Interviewer: The target is 3-hydroxybutyryl-CoA dehydratase from Bacillales: MSIIGVAEGKYFDDLQVGDEFGSSVTLTETHLVLGSALLGDFNPVHVNETFVQNGPFQKRIFPGPFTLGVMASSLGNFFAGTAVANTNISGKFLKPVFAGDTVTTRWTIEALTYKEKLKAGFVELVGRCVNQHGNELVESTAVVLVNSKPN

The starting minibinder is: SERVDEFFRLLMQDPRYRRNLYQALQQYSRERLERYASDVREFYERARRAPNAPPGVLDFLEFFLEMVRSILSQR

A model of the two together, with the target as the first chain:
Amino acid sequence: MSIIGVAEGKYFDDLQVGDEFGSSVTLTETHLVLGSALLGDFNPVHVNETFVQNGPFQKRIFPGPFTLGVMASSLGNFFAGTAVANTNISGKFLKPVFAGDTVTTRWTIEALTYKEKLKAGFVELVGRCVNQHGNELVESTAVVLVNSKPN
Amino acid sequence: SERVDEFFRLLMQDPRYRRNLYQALQQYSRERLERYASDVREFYERARRAPNAPPGVLDFLEFFLEMVRSILSQR
């Protein structure tokens, strides 16, 4: 039975080293306020407009883990229903992210390792997140365990 | 899931979390708070219609909106 409006995610068998995928989203002030609240991160660099006037950017900045979470959403969508687990994710935070930025994530598959007993394989990926000006914001790596197509 | 719902319940009950959120929101103008609340209501309506939205997420969004309302009513 197919579910209307839900795309089936990629199986391990569908993948090749070098495959690319990603997503893009425009982040708003509400994402910043709500996102900081959800993380429980009330550092004044994220939430206090007066405090940041005396800082290096004069604007509130997104928490790094929030931006990493935005990047990870593209993994979840690409492997919707086929991922067993995201077993690793890392981020190197290179530049600040501001409300109003459009952030674009691109994942590239670096390695594929099949595990016969699991009927699944490890997908190793590298990711980049850039803003609307082409500035690199985050470098990332991830590992996802992805099911093979059932017989 | 029960773990996601419990996470939000414990968070919303934590006095330090509540104080920190209140202090962060208190600093914003009426205009900004009204904009944030409007956007959060829209998120709430979309999440409520989603087939797998955890109840704890909806409770958290309502909690956020109530705190904004409380701040604005005191001004």
């Amino acid at each position: 039975m197919s579910i209307i409006g839900v795309a089936e995610g990629k199986y391990f068998d569908d993948l090749q080293v070098g495959d690319e995928f990603g997503s893009s989203v425009t982040l708003t002030e509400t994402h910043l306020v709500l996102g900081s609240a959800l993380l429980g991160d009330f550092n004044p660099v994220h939430v206090n407009e007066t405090f940041v006037q005396n800082g290096p950017f004069q604007k509130r900045i997104f928490p790094g883990p929030f931006t990493l979470g935005v990047m990870a959403s593209s993994l979840g969508n690409f492997f919707a229903g086929t991922a067993v687990a995201n077993t690793n994710i890392s981020g190197k935070f290179l530049k600040p992210v501001f409300a109003g930025d459009t952030v674009t994530t691109r994942w590239t598959i670096e390695a594929l390792t099949y595990k016969e007993k699991l009927k699944a394989g490890f997908v190793e990926l590298v990711g980049r997140c850039v803003n609307q000006h082409g500035n690199e914001l985050v470098e990332s790596t991830a590992v996802v365990l992805v099911n093979s197509k059932p017989n | 899931s029960e773990r996601v719902d419990e996470f939000f319940r414990l968070l919303m009950q934590d006095p330090r979390y509540r104080r920190n959120l209140y202090q962060a929101l208190q600093q914003y103008s009426r205009e900004r708070l009204e904009r944030y609340a409007s956007d959060v209501r829209e998120f709430y309506e979309r999440a409520r219609r989603a087939p797998n939205a955890p109840p704890g997420v909806l409770d958290f969004l309502e909690f956020f909106l109530e705190m904004v309302r409380s701040i604005l009513s005191q001004r």

Designer: Every structure and binding outcome here is a prediction from a modeled interface, not a measurement.

Interviewer: What does R35F, in the binder's third helix, do?

Designer: It ranks worse. Arg35 only grazes the target's Glu29 and Thr30, and with phenylalanine the binder has no reliable placement. Losing a positive charge near Glu29 may be the cost.

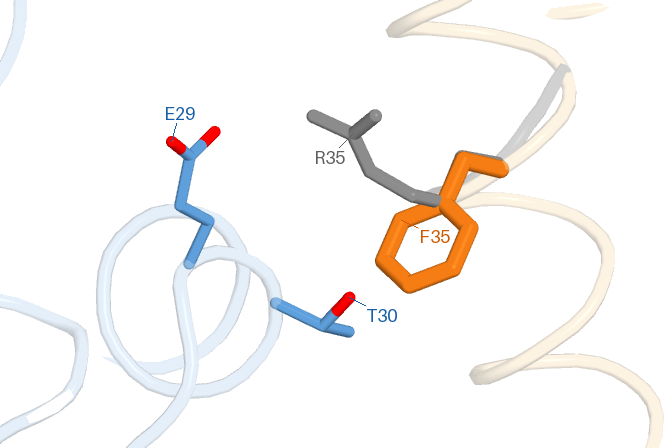
R35F near Glu29 and Thr30, with the old side chain gray, the new one orange and target residues blue. Here and below, any dashes link polar atoms that lie close in one sampled model; the text goes by what most predictions agree on, which may be fewer bonds.

Interviewer: And D39L, a turn along that helix?

Designer: Predicted binding is far weaker. Asp39 rests against the target's Thr30 and hydrogen-bonds to it. Leucine cannot make that bond, which probably explains why the modeled complex becomes uncertain.

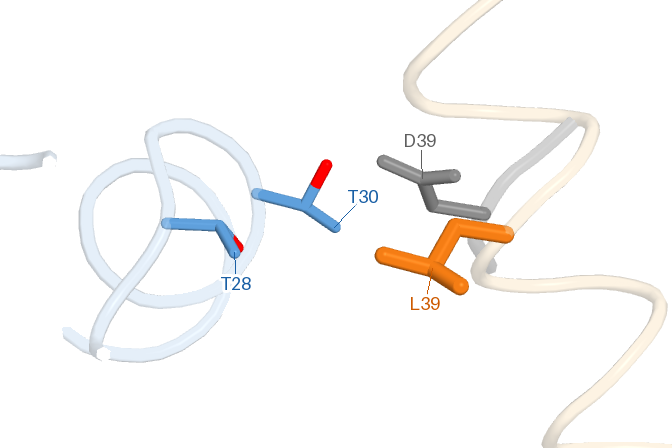
D39L beside the target's Thr28 and Thr30.

Interviewer: What about F64I in helix 4?

Designer: It is computed to be strongly unfavorable. Phe64 covers the target's Val33 and Leu34, whereas isoleucine yields no dependable arrangement. A shorter, branched side chain may not fill the ring's space.

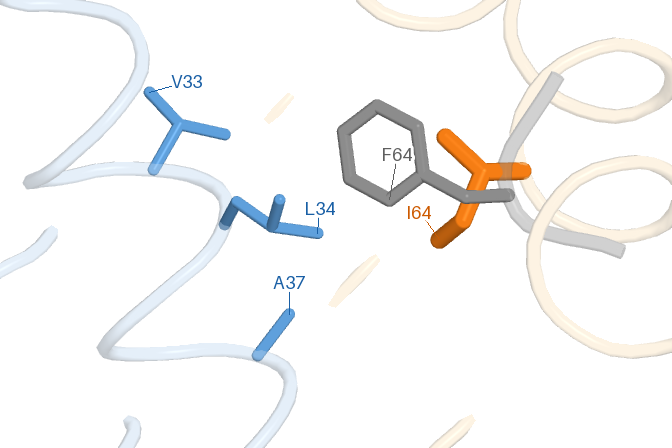
F64I with the target's Val33, Leu34 and Ala37.

Interviewer: How does N20Q fare in helix 2?

Designer: Predicted affinity increases, making this the current lead. Both asparagine and glutamine lie against the target's Phe42. The extra methylene may fit that ring better, though the contacts show no difference.

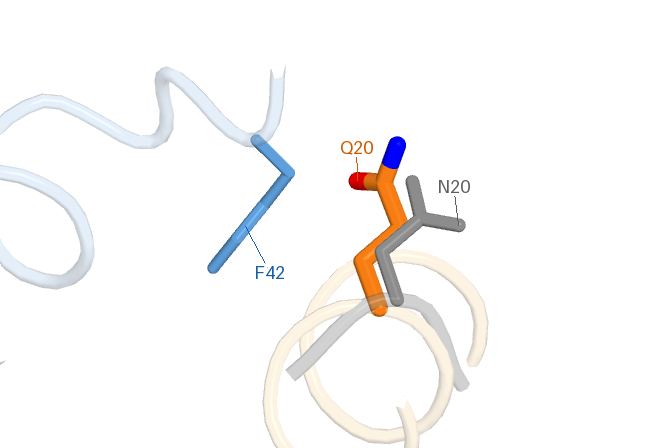
N20Q next to the target's Phe42.

Interviewer: What happens with Y36F in helix 3?

Designer: It ranks far worse. Phenylalanine keeps the tyrosine's packing against the target's Glu29, Thr30 and Val33 but loses the hydrogen bond to Glu29. The binder's Ala24, Gln27 and Tyr28 also lose contacts at the target's Val47 and Asn48, so the hydroxyl seems to help seat the whole region.

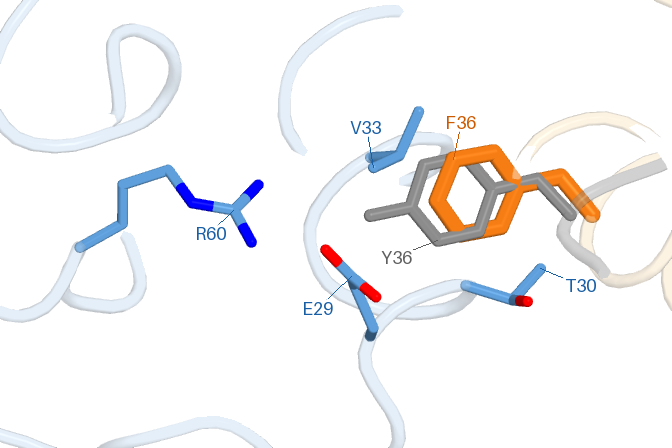
Y36F among the target's Glu29, Thr30, Val33 and Arg60.

Interviewer: And Q27Y in helix 2?

Designer: Predicted binding is essentially unchanged, so the current lead stays. Gln27 hydrogen-bonds to the target's backbone at Val47 and Glu49 and touches Asn48. Tyrosine instead lies against Val47 and Asn48, while the binder's Ala24 and Tyr28 gain packing on the target's Phe42 and Arg60, respectively. Packing apparently offsets the lost bonds.

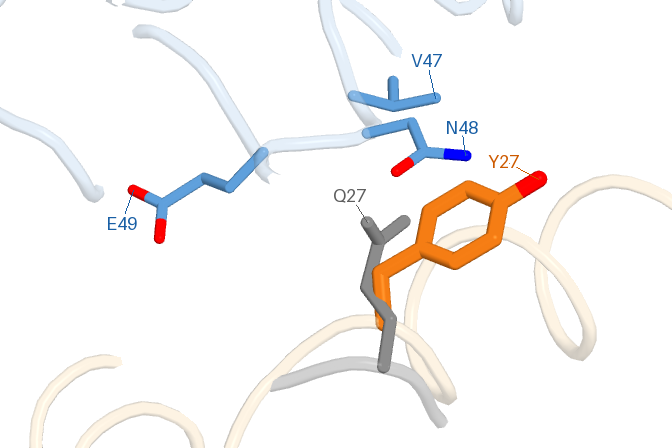
Q27Y alongside the target's Val47, Asn48 and Glu49.

Interviewer: Suppose L21W and Q27L come together in that helix?

Designer: Predicted affinity decreases sharply, and no clear binding mode emerges. Tryptophan may be too bulky where Leu21 meets the target's Phe42. Leucine at 27 offers neither glutamine's hydrogen bonds nor tyrosine's broad ring. Either could be responsible.

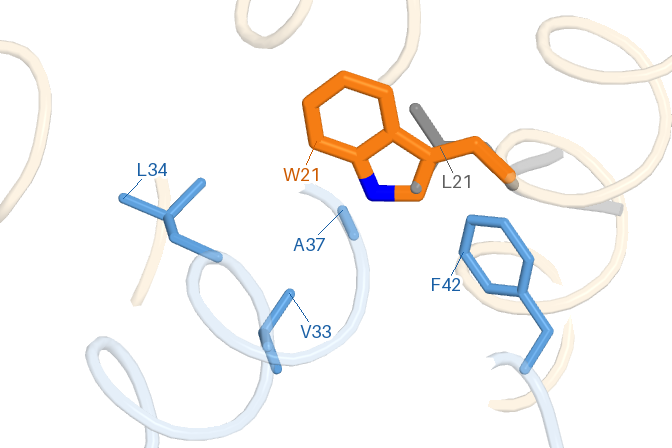
L21W with the target's Val33, Leu34, Ala37 and Phe42.

Interviewer: What does R32W do in helix 3?

Designer: It is predicted to impair binding severely. Arg32 forms salt bridges with the target's Glu29 and Glu49, despite the like charge of its Arg60 nearby. Tryptophan leaves the docking unresolved, plausibly because a neutral ring cannot pair with those acids.

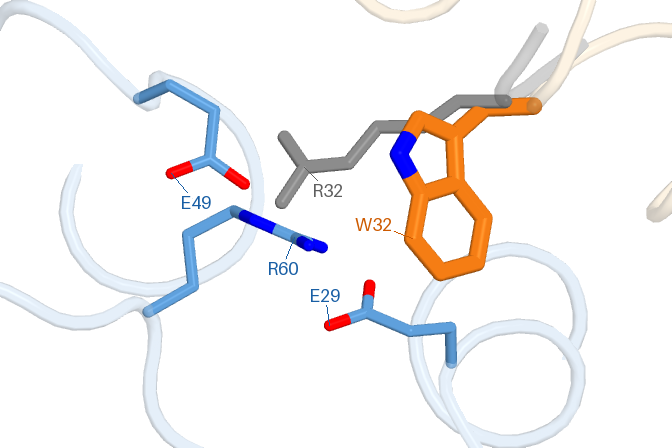
R32W near the target's Glu29, Glu49 and Arg60.

Interviewer: How about L25F in helix 2 with F43Y in helix 3?

Designer: The pair ranks much worse. Leu25 just brushes the target's Val33, and Phe43 sits against its Leu34. Both replacements add bulk and the binder's position becomes doubtful, but this variant cannot separate their effects.

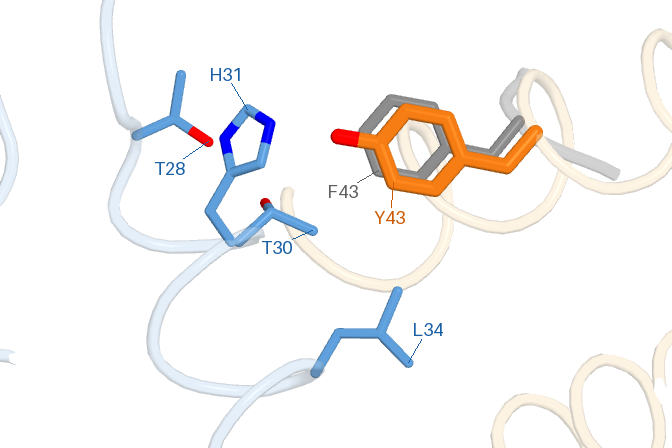
F43Y with the target's Thr28, Thr30, His31 and Leu34.

Interviewer: And F8E in helix 1 with L25Y?

Designer: Predicted binding is much weaker, with no trustworthy complex. Glutamate puts a charge where Phe8 covers the target's hydrophobic Leu38. Position 25 again gets a ring where space may be limited. Both are plausible causes.

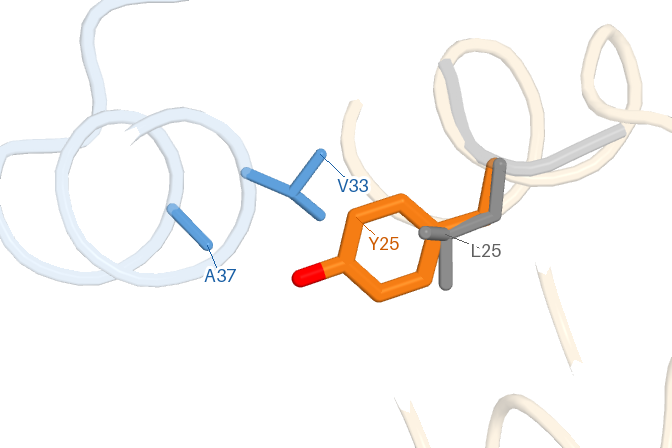
L25Y near the target's Val33 and Ala37.

Interviewer: What about V40I in helix 3 and F64M in helix 4?

Designer: Together they are computed to be highly unfavorable. Val40 lightly touches the target's Thr30 and Leu34, and isoleucine might crowd that spot. Methionine removes the binder's ring from the target's Val33 and Leu34. The uncertain placement echoes F64I, though neither mutation is isolated here.

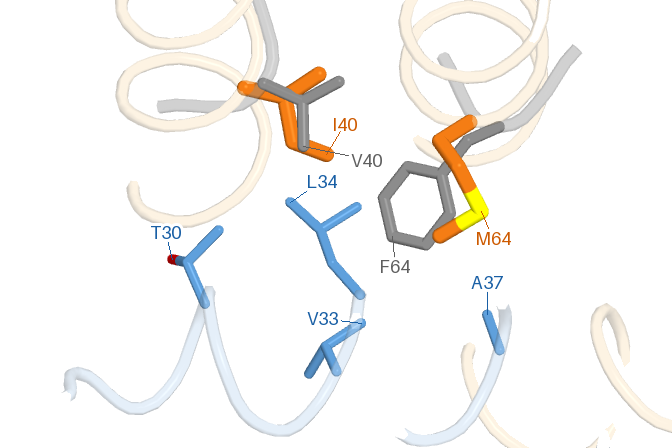
F64M and V40I with the target's Thr30, Val33, Leu34 and Ala37.

Interviewer: How do Y36Q and F43W do in helix 3?

Designer: Predicted affinity decreases greatly, and the binder finds no convincing seat. Glutamine can hydrogen-bond but lacks the ring Tyr36 lays across the target's Glu29, Thr30 and Val33. Tryptophan may also overfill the space by its Leu34.

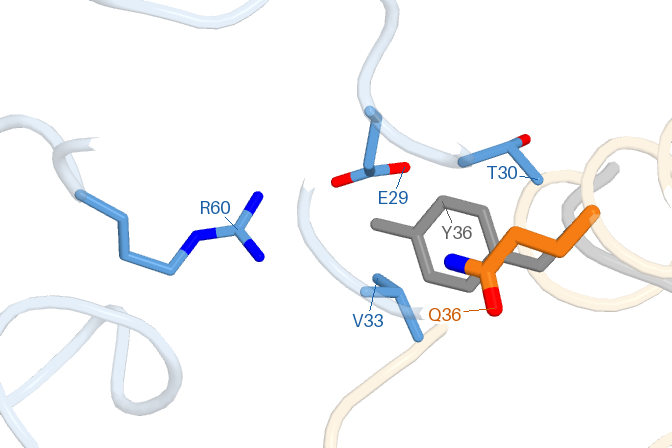
Y36Q beside the target's Glu29, Thr30, Val33 and Arg60.

Interviewer: What follows from F7Y in helix 1?

Designer: It is predicted to improve binding and joins N20Q in the current lead. Phe7 has no lasting target contact, but tyrosine hydrogen-bonds to the backbone of the target's Leu38, and the binder's Tyr17 gains packing on the target's Gly40. These gains apparently outweigh contacts that the binder's Ala24, Gln27 and Tyr28 lose at the target's Val47 and Asn48.

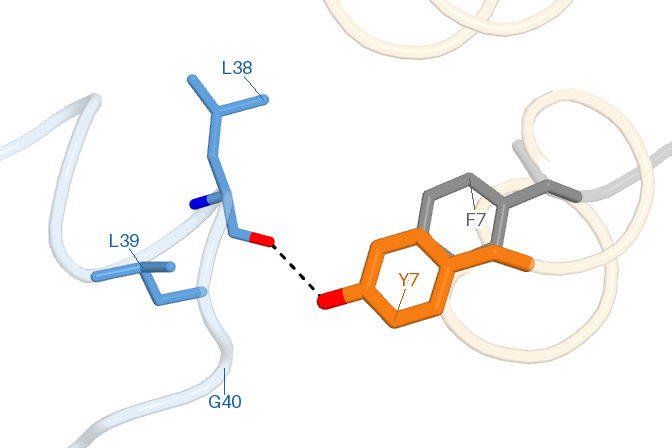
F7Y by the target's Leu38, Leu39 and Gly40.

Interviewer: And R32K in helix 3 with A53S in a loop?

Designer: This variant ranks better and becomes the current lead. Lysine keeps arginine's salt bridges to the target's Glu29 and Glu49, still near Arg60. Neither residue at binder position 53 steadily touches the target. The binder's Ala24 and Tyr28 regain their contacts with the target's Val47, and Tyr28 adds packing on Glu49. That may explain the gain, but neither mutation can take sole credit.

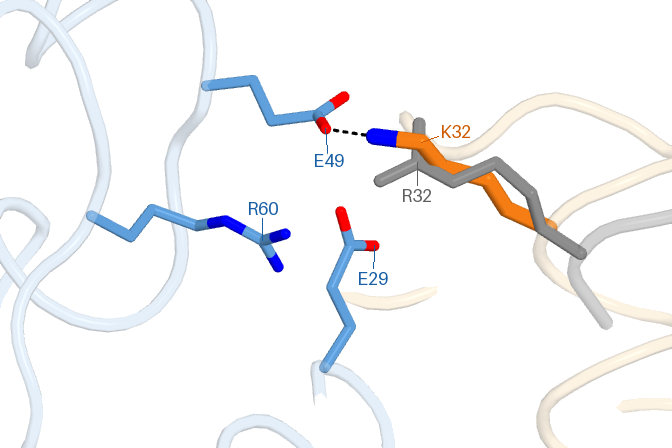
R32K with the target's Glu29, Glu49 and Arg60.

Interviewer: What about Y36F with Y44R, both in helix 3?

Designer: They rank far worse. Position 36 again keeps its packing but loses the hydrogen bond to the target's Glu29, while 44 makes no persistent contact either way. The binder's Tyr28 trades packing on the target's Glu49 for Arg60. Its Arg35 loses a salt bridge to Glu29, and its Phe43 loses touch with Thr30. Given Y36F's earlier result, the missing hydroxyl is the likelier cause.

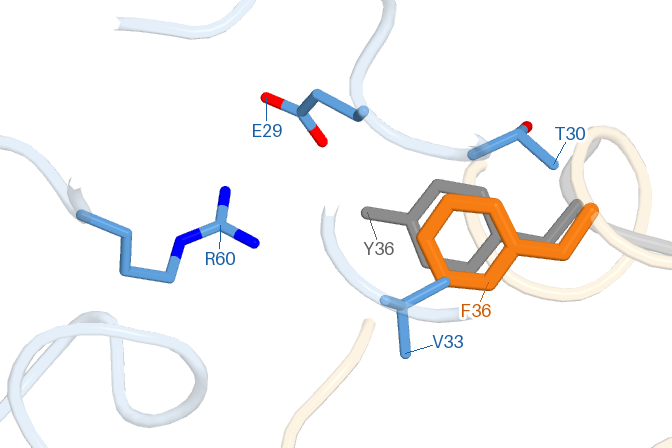
Y36F near the target's Glu29, Thr30, Val33 and Arg60.

Interviewer: And E6R in helix 1 with F43Y?

Designer: Predicted binding is stronger, and both enter the current lead. Tyr43 keeps phenylalanine's packing on the target's Thr30 and Leu34 and adds a hydrogen bond to its His31. Position 6 has no steady contact before or after, though its charge reversal could contribute. Tyrosine fits here, which casts suspicion on L25F in the earlier pairing.

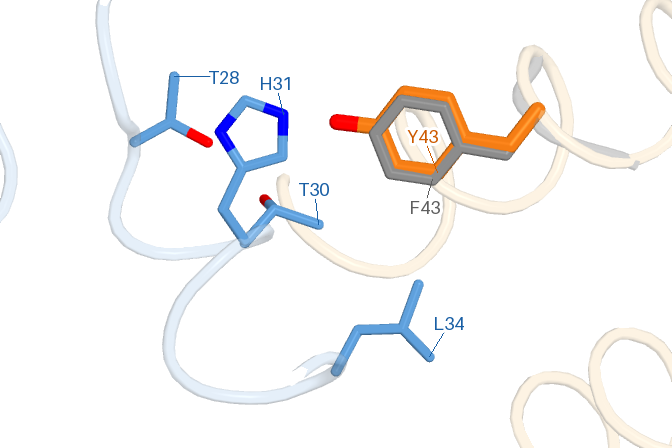
F43Y alongside the target's Thr28, Thr30, His31 and Leu34.

Interviewer: Which design is best overall?

Designer: The one carrying E6R, F7Y, N20Q, R32K, F43Y and A53S. It ranks far better than the start, with a confidently predicted interface: SERVDRYFRLLMQDPRYRRQLYQALQQYSREKLERYASDVREYYERARRAPNSPPGVLDFLEFFLEMVRSILSQR

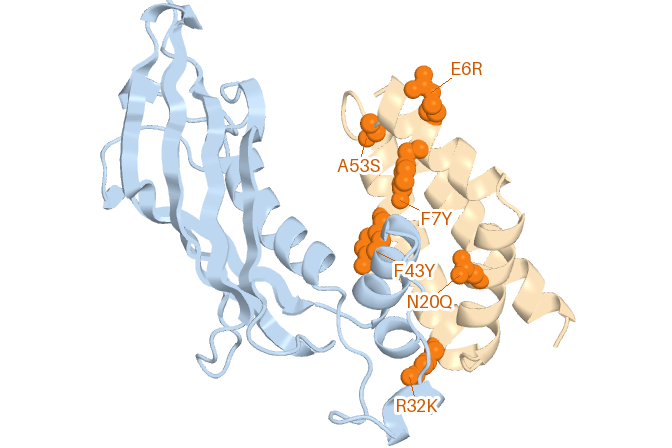
The final complex, with the target pale blue, the binder pale orange and side chains differing from the start as orange spheres.

Interviewer: What does this target want from a binder?

Designer: The predictions favor hydrophobic cover for the target's Val33, Leu34, Ala37 and Leu38, supplied by the binder's Phe8, Val40, Phe60, Leu61 and Phe64. The binder's Tyr17, Gln20 and Leu21 meet the target's Phe42, while Ala24, Tyr28 and glutamine or tyrosine at 27 engage the stretch around Val47.

Around that core, they favor matched polar groups. Positive side chains at binder positions 32 and 35 face the target's Glu29, with 32 also reaching Glu49. The binder's Tyr36, Asp39, Tyr43 and Tyr7 hydrogen-bond to the target's Glu29, Thr30, His31 and Leu38 backbone, respectively.

They disfavor hydrophobic replacements at binder positions 32, 35 and 39, removing the hydroxyl at 36, and losing the ring at 64. On less certain evidence from paired mutations, they also argue against a charge at 8, rings at 25, and tryptophan at 21 or 43.